Design notebook: a nanobody against a zinc finger CGNR domain-containing protein

The target is a zinc finger CGNR domain-containing protein from Nesterenkonia.

Target sequence: MENWLFIGGFASLDLVNTKRDRWSATPRETLTTPASITRWADAQGFGPHAFCAGDRELEEVRQFREALYALVMSPKGPARSVDIDLINQHACSLPGALLQKAPREQGGVVTRPAVGSVSNLLTVLAHEFIWMVGEYGTGKVKECEHERCGLVFVDASRGMKRRWCSMRRCGNRAKVQRHAQKGQPAQIQE
Starting design, a nanobody: QVQLVESGGGLVQPGGSLRLSCAASGFTFSDYVMNWYRQVPGQGLEWVTSIGGLGFKLYADSVKGRFTVSRDNPKSTVSLQMNSLKPEDTGVYYCMAWELRRGGELHWGQGTQVTVSS

Folding the sequences together gives this model.
Amino acid sequence: MENWLFIGGFASLDLVNTKRDRWSATPRETLTTPASITRWADAQGFGPHAFCAGDRELEEVRQFREALYALVMSPKGPARSVDIDLINQHACSLPGALLQKAPREQGGVVTRPAVGSVSNLLTVLAHEFIWMVGEYGTGKVKECEHERCGLVFVDASRGMKRRWCSMRRCGNRAKVQRHAQKGQPAQIQE
Amino acid sequence: QVQLVESGGGLVQPGGSLRLSCAASGFTFSDYVMNWYRQVPGQGLEWVTSIGGLGFKLYADSVKGRFTVSRDNPKSTVSLQMNSLKPEDTGVYYCMAWELRRGGELHWGQGTQVTVSS
């Protein structure tokens, strides 16, 4: 089971988070096969899509993901041009699946277009990422403060006060840990 | 029901100006990136400009310095001020709304004709 967490605030950051345990010397890859891409896209909410991915597309998605990560988590140096170029390459076109639907003209509801290929998926994610950075800046992208987490998210909170990927997950883990460190209540043993 | 309605198109001489407007309803306007595209006869759709809910803007190179996009979130409208118009700007201009989060729902307007001709 891939057990993906969709807590980044944007699908592009949720893709970054498909590589788990980035804090460790041996991060864990969760996009392990080409079929993982289709399952991730469905789980993310790009709809039930039956598109095929091969080994080339798997490598392409992983490279794209790592370019996103480098762009948001680069400390203070200039962003690498190869990472910028990769994102811009995918963003240069209107998302292909989105353009295949005619403009609304017959009384039908325009629905979210199906993502029909890895290329369409990456185009959508590149556009989302560029707009996230344009609107929020990379400075609002944070890593969860729990030492064994490593997930990234946008902190859009007032004053940049969000510390955790979610309170329900790592916030509660930190509360439990803090109570244990305070010398938990003495347990009366027989 | 989602609706996007463009207006403000028309016939104008080269060097002239037009202001397009797009009125939106049926969704939370500030959550959407608003876009202008144009359909040139015999060609595909061409991206013109986009503006995010917080005001970040991008322009195609062919219109930079001549076109200005703006939005009014309380009124749910996006506008395109087109100055120094050229015959190659002729086409049907479409408003498109793209939901930024979730990799987004996409809604198209019905278009408004712009003709730049002597």
């Amino acid at each position: 089971m891939e057990n993906w967490l969709f807590i980044g605030g944007f699908a592009s950051l949720d893709l970054v988070n498909t590589k788990r345990d980035r804090w460790s010397a041996t991060p864990r890859e969760t996009l392990t096969t080409p079929a993982s891409i289709t399952r991730w896209a469905d789980a993310q909410g790009f709809g039930p899509h039956a598109f095929c991915a091969g080994d080339r597309e798997l490598e392409e998605v992983r490279q794209f993901r790592e370019a996103l990560y480098a762009l948001v988590m680069s400390p203070k140096g200039p962003a690498r041009s190869v990472d910028i170029d990769l994102i811009n390459q995918h963003a240069c076109s209107l998302p292909g699946a989105l353009l295949q639907k005619a403009p609304r003209e017959q009384g039908g509801v325009v629905t979210r277009p199906a993502v029909g290929s890895v290329s369409n998926l990456l185009t959508v994610l590149a556009h989302e990422f560029i707009w996230m950075v344009g609107e929020y800046g990379t400075g609002k992208v944070k890593e969860c403060e729990h030492e064994r987490c490593g997930l990234v998210f946008v902190d859009a909170s007032r004053g940049m006060k969000r510390r955790w990927c979610s309170m329900r997950r790592c916030g509660n883990r930190a509360k439990v840990q803090r109570h244990a460190q305070k010398g938990q209540p003495a347990q009366i043993q027989e | 029901q989602v609706q996007l309605v463009e207006s403000g198109g028309g016939l104008v001489q080269p060097g002239g100006s037009l202001r397009l407007s797009c009125a939106a309803s049926g969704f939370t306007f500030s959550d959407y990136v608003m876009n202008w595209y144009r359909q040139v006869p015999g060609q595909g759709l061409e991206w013109v400009t986009s503006i995010g809910g917080l005001g970040f803007k991008l322009y195609a190179d062919s219109v930079k310095g001549r076109f200005t996009v703006s939005r009014d979130n309380p009124k749910s409208t996006v506008s395109l001020q087109m100055n120094s118009l050229k015959p190659e700007d002729t086409g049907v201009y479409y408003c498109m709304a793209w939901e930024l989060r979730r990799g987004g729902e996409l809604h198209w307007g019905q278009g408004t004709q712009v003709t730049v001709s002597s």

The structures are modelled, and every effect on binding reported here comes from a computed score of the interface, not from an experiment.

Round 1. The edit was L58Y + L106S, one change in CDR2 and one in CDR3. It is predicted to diminish binding, so the starting design remained the best design so far. L58 had packed against the target's W131, and Y58 still did. L106 had packed on the target's L98 and P113, but S106 traded both for hydrogen bonds to the target's T111, one of them backbone to backbone. W98 also lost its contact with the target's E128. A small polar serine probably replaced a greasy leucine poorly beside L98 and P113, though the two changes were not separated.

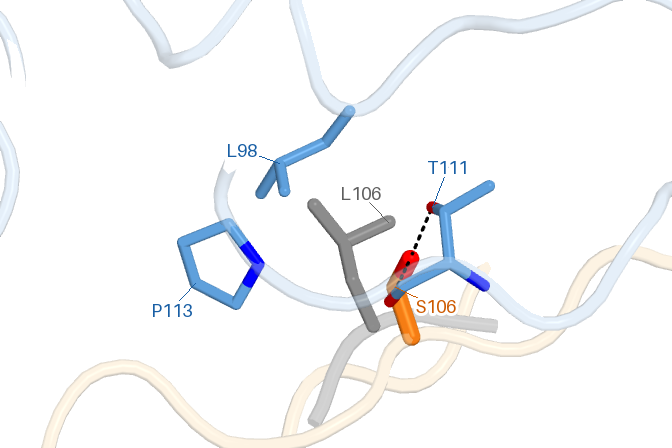
Close-up of L106S, with the old side chain in gray, the new one in orange and the target's L98, T111 and P113 in blue. These views use one predicted model apiece and draw its polar contacts as dashes; the text goes by what most predictions agree on, which may be fewer bonds.

Round 2. L54Y + L100H + R101N + R102S changed one CDR2 residue and three neighbors in CDR3. The computed result was a large loss, and the starting design was kept. L54 had made a backbone hydrogen bond to the target's E135 and packed on E135 and Y136. L100 had packed on the target's F10, E128 and W131, R101 on F10, and R102's backbone had bonded to the target's R112. The model could not place the variant reliably, so its new contacts are unknown. Polar histidine in place of greasy L100 may have contributed.

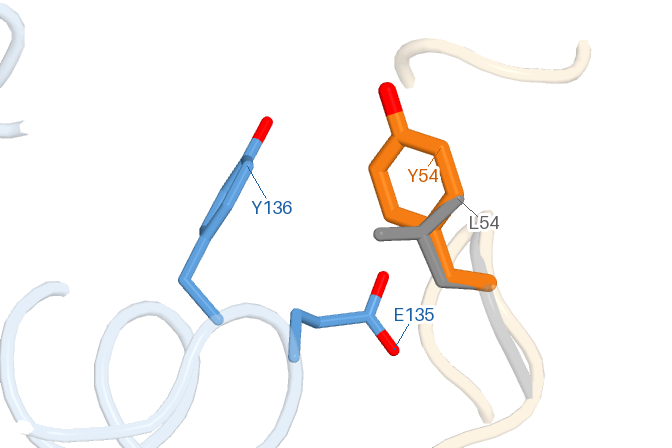
Close-up of L54Y, laid onto the earlier design's pose, with the target's E135 and Y136.

Round 3. The edit was G52R + R101T + G103V + L106M, with G52 in CDR2 and the others in CDR3. The modelled interaction got much weaker, and the best design so far did not change. G52 had only brushed the target's W131 and E135, and G103 had lightly touched its F46, R112, V124 and E128. R101 had packed on F10, and L106 on L98 and P113. No dependable pose emerged for the variant. Perhaps the added bulk at two glycines close to the target did not fit, but four changes at once leave that open.

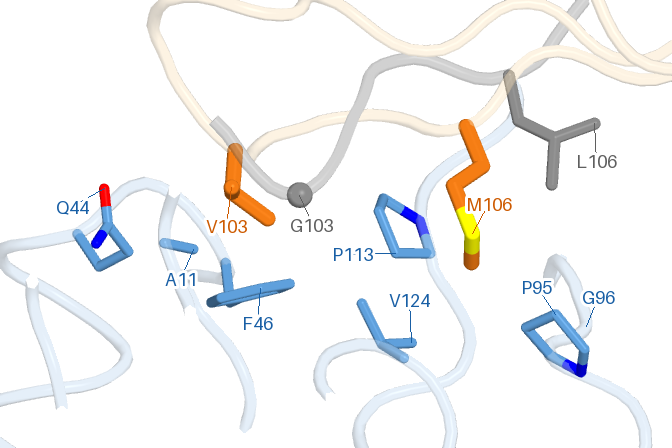
Close-up of L106M and G103V, with the target's A11, Q44, F46, P95, G96, P113 and V124.

Round 4. F56R + R102G paired a CDR2 change with one in CDR3. It is predicted to diminish binding severely, so it was set aside. F56 had been a busy residue, packing on the target's W131, G134 and E135 and bonding to E135 through its backbone. R102 had held the target's R112 with a backbone hydrogen bond. The variant's placement was too uncertain to read contacts from. At least with G102 alongside, giving up an aromatic ring next to W131 may have hurt.

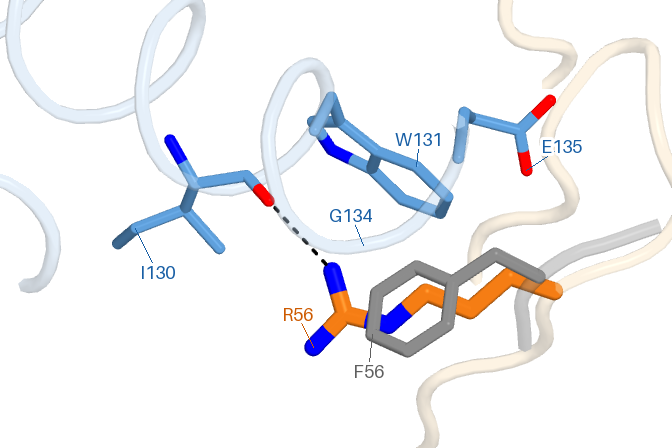
Close-up of F56R, with the target's I130, W131, G134 and E135.

Round 5. The edit was S50N + L54P + F56L + R102K, three changes in CDR2 and one in CDR3. A large predicted loss followed, and the starting design still led. S50 had packed on the target's W131, L54 and F56 had both held E135 through their backbones while packing nearby, and R102's backbone had bonded to R112. Where the new side chains would sit could not be settled. Proline stiffens the backbone, which may have disturbed the hold on E135 at position 54, but nothing here isolates it.

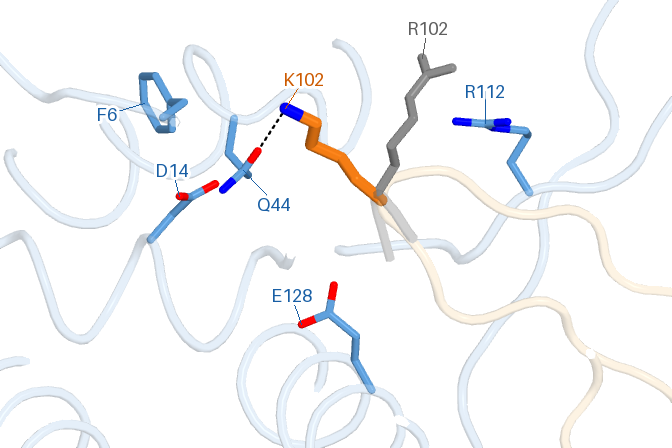
Close-up of R102K, with the target's F6, D14, Q44, R112 and E128.

Round 6. G53S + L58R altered two CDR2 positions. The modelled interaction got weaker, and the edit was not carried forward. S53 kept G53's backbone hydrogen bond to the target's E135 and added another hydrogen bond to it. R58, however, left W131 and packed on the target's I130. Elsewhere, L45 gained L94, and W98 gained P95 and V124 but lost E128, while L100 lost F10. A charged arginine against greasy I130 looks like a poor match, which may account for part of the drop.

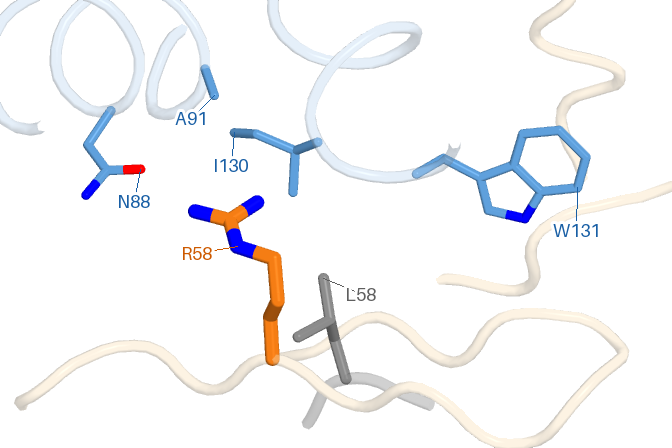
Close-up of L58R, with the target's N88, A91, I130 and W131.

Round 7. The edit was V33W + G53Y, in CDR1 and CDR2. It is predicted to weaken binding greatly, leaving the best design so far as it was. V33 had packed on the target's W131, and G53 had offered only its backbone, hydrogen-bonded to E135. The model gave no trustworthy position for either aromatic replacement. Both are far larger than the residues they replaced, so crowding is a reasonable guess.

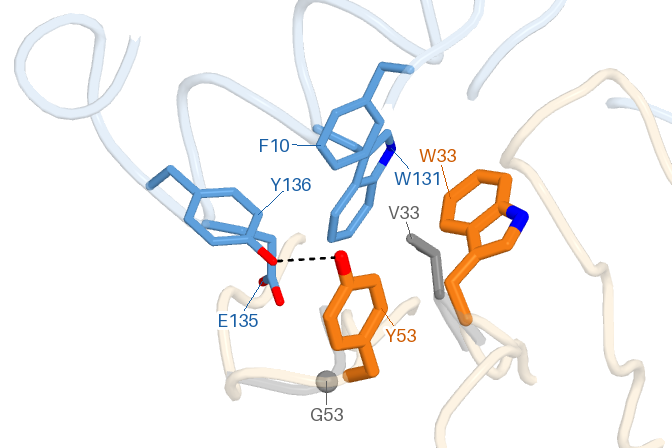
Close-up of G53Y and V33W, with the target's F10, W131, E135 and Y136.

Round 8. G103D + L106Y changed two CDR3 positions. It is predicted to boost binding, and it became the best design so far. G103 had barely met the target, whereas D103 formed a salt bridge with the target's R112. Y106 exchanged L98 and P113 for packing on L99 and R112, plus a backbone-to-backbone hydrogen bond with V110. The binder shifted in its pose: G104 gained a backbone pairing with R112, E105 packed on V109 and L45 on the target's A102, while W98 lost E128. The attraction of opposite charges at R112 probably helped, but Y106 arrived with it.

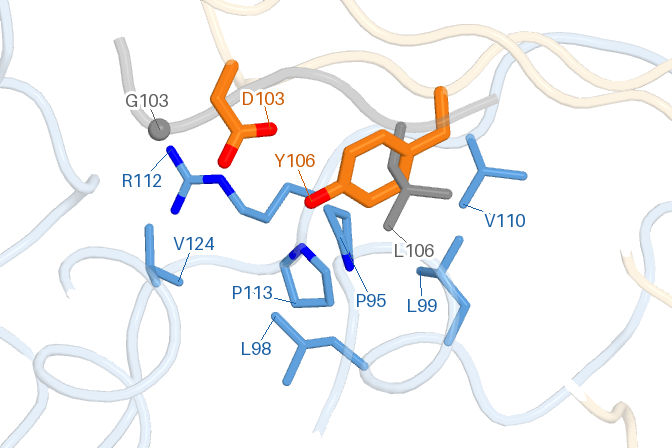
Close-up of L106Y and G103D, with the target's P95, L98, L99, V110, R112, P113 and V124.

Round 9. The edit was V33N + G55Y + M96L + R101F, spread over all three CDRs. It brought a large predicted loss, so the Round 8 design stayed in front. V33 had packed on the target's W131, G55 had bonded to E135 through its backbone, and M96 had no steady contact. R101 packed on F10 and, in this parent, also hydrogen-bonded to the target's Y136. The variant had no reliable pose. Phenylalanine cannot make a side-chain hydrogen bond to Y136, one possible cost among several.

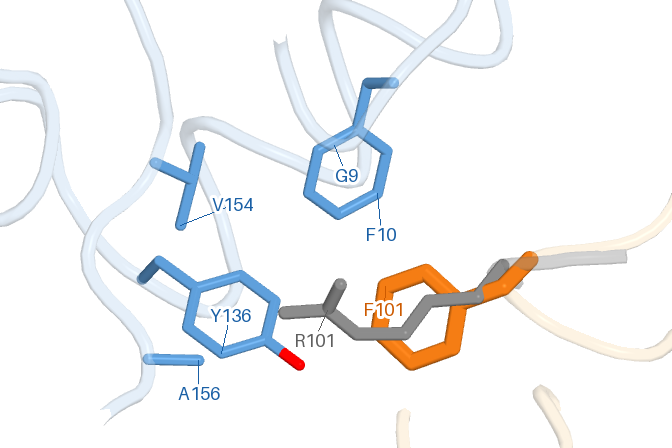
Close-up of R101F, laid onto the earlier design's pose, with the target's G9, F10, Y136, V154 and A156.

Round 10. G52M + F56Y + L100A + Y106W touched two CDR2 and two CDR3 positions. The modelled interaction got far weaker, and nothing was carried forward. G52 had only grazed W131 and E135, F56 had packed on W131, G134 and E135 with a backbone bond to E135, and L100 had packed on F10 and W131. Y106 had packed on L99 and R112 and paired with V110's backbone. The new contacts could not be resolved. Small alanine offers less greasy surface than leucine to F10 and W131, which may be part of the answer.

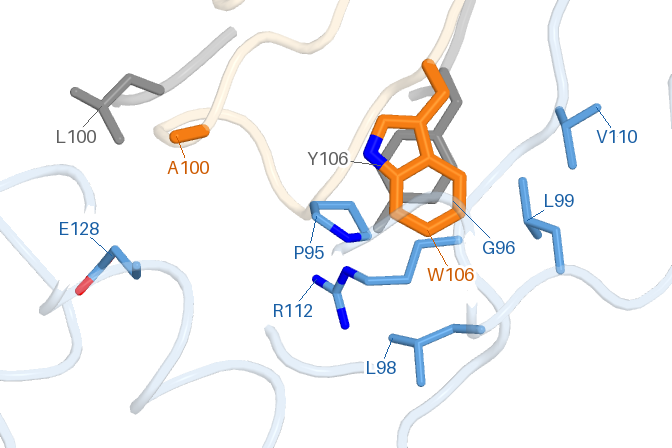
Close-up of Y106W and L100A, laid onto the earlier design's pose, with the target's P95, G96, L98, L99, V110, R112 and E128.

Round 11. The edit was G52Y + L54Y + F56R + E105M, three changes in CDR2 and one in CDR3. It is predicted to diminish binding sharply, and the Round 8 design was retained. L54 and F56 had each held the target's E135 by backbone and side chain, G52 had lain close by, and E105 had packed on V109. The model found no convincing arrangement for the variant. Two bulky tyrosines so near each other may have crowded this patch, though the other changes could matter as much.

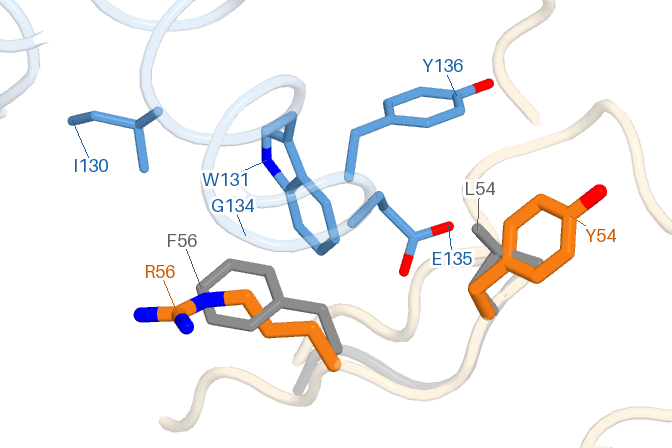
Close-up of F56R and L54Y, laid onto the earlier design's pose, with the target's I130, W131, G134, E135 and Y136.

Round 12. F56R + D103T joined a CDR2 change to one in CDR3. The predicted loss was large, so the edit was dropped. R56 kept only G134 of F56's contacts. T103 packed on the target's V124 and E128 but gave up the salt bridge with R112. Y37 gained L94, W98 regained E128 and Y106 hydrogen-bonded to H127, while L45 lost A102, L54 lost Y136 and G53 lost its backbone bond to E135. With the backbone bonds of both F56 and G53 gone, a looser hold on E135 may be part of the reason.

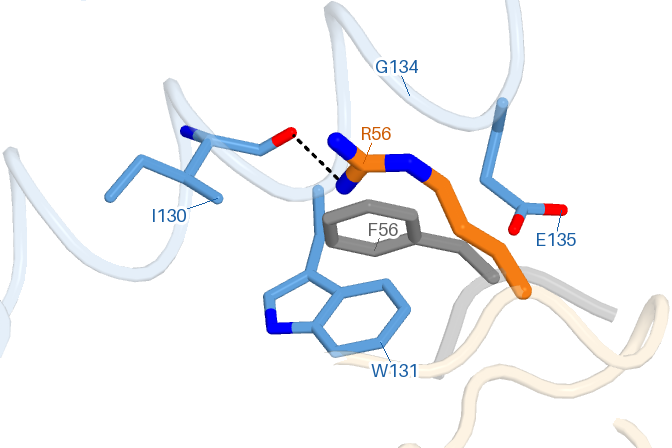
Close-up of F56R, with the target's I130, W131, G134 and E135.

Round 13. The edit was G53N + L54R, side by side in CDR2. It is predicted to weaken binding, and the best design so far stood. N53 preserved the backbone bond to the target's E135, and R54 preserved L54's backbone bond and its packing on E135 and Y136. But R54 also came close to the target's K140. G55's backbone bond to E135, R101's bond to Y136 and D103's salt bridge with R112 all disappeared. Repulsion between the like charges of R54 and K140 is a plausible contributor.

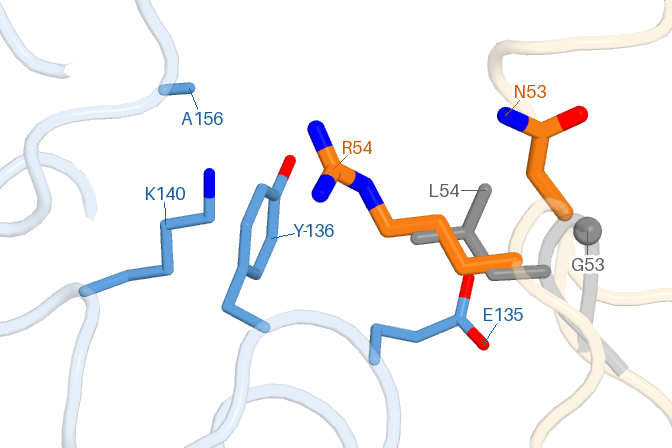
Close-up of L54R and G53N, with the target's E135, Y136, K140 and A156.

Round 14. L54R + L100M changed CDR2 and CDR3. Again the modelled interaction got weaker, and the parent was kept. R54 retained L54's contacts and added a side-chain hydrogen bond to the backbone of the target's E135, yet it sat near K140 once more. M100 held F10 and W131 and also reached E135. R101 lost its bond to Y136. The local contacts look mostly favorable, so they do not fully explain the loss; the like charges at K140 may have weighed against them.

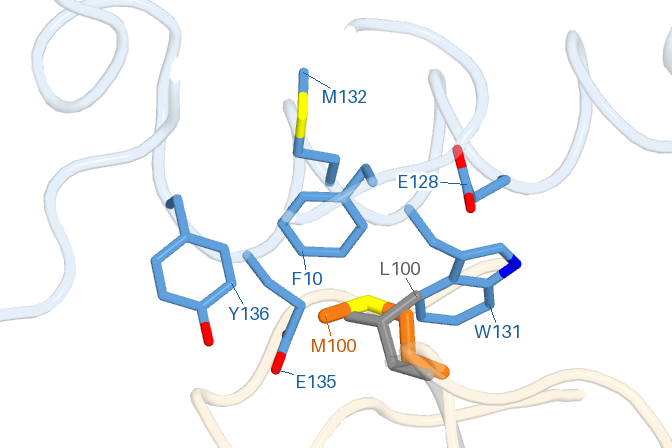
Close-up of L100M, with the target's F10, E128, W131, M132, E135 and Y136.

Round 15. The edit was L54F + L100P, one residue in each of CDR2 and CDR3. It is predicted to diminish binding by a wide margin, and the Round 8 design held its place. L54 had bonded to E135 and packed on E135 and Y136, and L100 had packed on the target's F10 and W131. No pose could be trusted for the variant. Rigid proline at 100 may have upset the loop, but this round alone cannot separate it from F54.

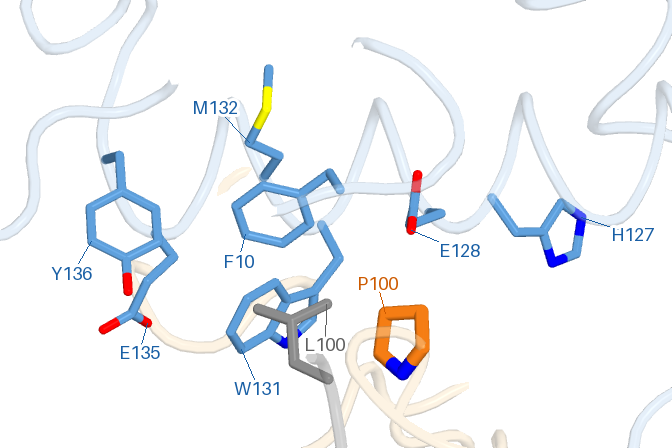
Close-up of L100P, with the target's F10, H127, E128, W131, M132, E135 and Y136.

Round 16. L54F + D103P kept the same CDR2 change with a different CDR3 partner. A plain predicted loss resulted, and the edit was not adopted. F54 kept every listed contact of L54 with E135 and Y136. P103 packed on E128 but lost the salt bridge with the target's R112. Y37 gained L94, L100 gained E135 and Y106 paired with T111's backbone, while contacts from L45 to A102, G104 to R112 and E105 to V109 were lost. Uncharged proline cannot pair with R112, which probably cost something.

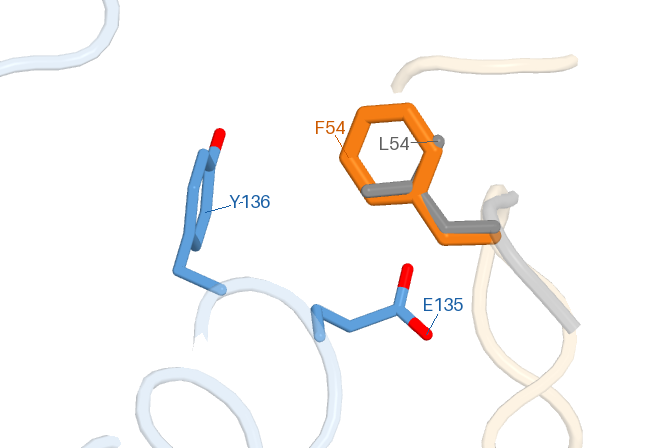
Close-up of L54F, with the target's E135 and Y136.

Round 17. The edit was F56R + L58R + R102A + D103T, two changes in CDR2 and two in CDR3. It is predicted to boost binding, and it became the best design so far. R56 again kept only G134, while R58 stayed on the target's W131. R102 had made no steady contact; A102 packed on F46, V124 and E128 and bonded to E128 through its backbone. T103 packed on Q44, G45 and F46, with a backbone bond to R112. The pose shifted: W98 gained E128, L100 gained E135 and E105 gained V110, while L45 lost A102 and L54 lost its packing on E135 and Y136. Small, greasy alanine probably suited F46 and V124. F56R + D103T had failed without R58 and A102, so the setting evidently mattered.

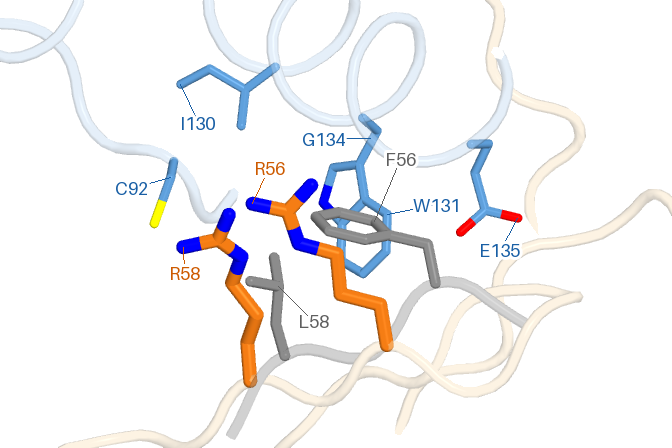
Close-up of F56R and L58R, with the target's C92, I130, W131, G134 and E135.

Round 18. E105P in CDR3 was joined to L54R in CDR2. There was a further predicted gain, and the pair was carried forward. L54 had barely touched the target's E135 in this parent, whereas R54's side chain hydrogen-bonded to E135's backbone, with no close approach to K140 noted. P105 only grazed V110, T111 and R112, where E105 had packed on V110. Y106 gained packing on R112. Arginine can form a side-chain hydrogen bond that leucine cannot, a likely benefit, though the share due to P105 is unknown.

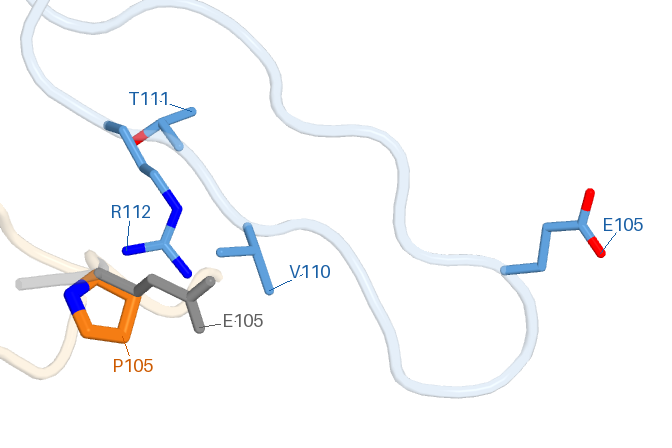
Close-up of E105P, with the target's own E105 and its V110, T111 and R112.

The Round 18 design was the overall best, with predicted binding far stronger than the start's. It carries L54R, F56R, L58R, R102A, G103T, E105P and L106Y.

Final design: QVQLVESGGGLVQPGGSLRLSCAASGFTFSDYVMNWYRQVPGQGLEWVTSIGGRGRKRYADSVKGRFTVSRDNPKSTVSLQMNSLKPEDTGVYYCMAWELRATGPYHWGQGTQVTVSS

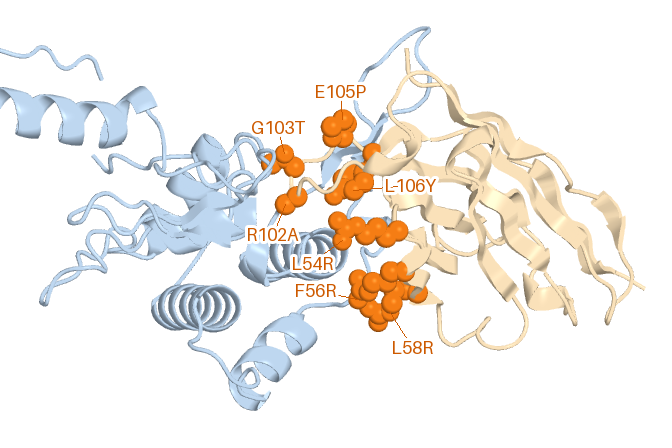
The whole final complex, with the target in pale blue, the binder in pale orange and the side chains that differ from the start as orange spheres.

What this target wants from a binder, as far as the predictions go, is a broad surface around W131, with a firm hold on E135 beside it. V33, S50, R56, R58, W98 and L100 all pack on W131 in the final model. The predictions favor keeping V33 small and greasy and L100 greasy; histidine, alanine and proline at 100 all appeared in edits with large losses, always with partners. Arginine at 56 and 58 is favored only in the right setting, since each also appeared in losing edits.

At E135, the predictions favor leaving G53 as glycine, whose backbone makes the bond, and an arginine at 54 that reaches E135 without crowding K140. Bulk at G52, G53 or G55 is best avoided, though no round tested it alone.

In CDR3, small greasy A102 suits F46, V124, L125 and E128. At 103, aspartate and then threonine came with gains, while valine and proline came with losses. Y106, packed on L94, L99, T111, R112 and P113, is favored over the serine, methionine and tryptophan tried there, again with partners present. R101 is worth keeping on F10, as are framework residues Y37 and W108 along L99. The gains came in combinations, so these positions are best treated as a set.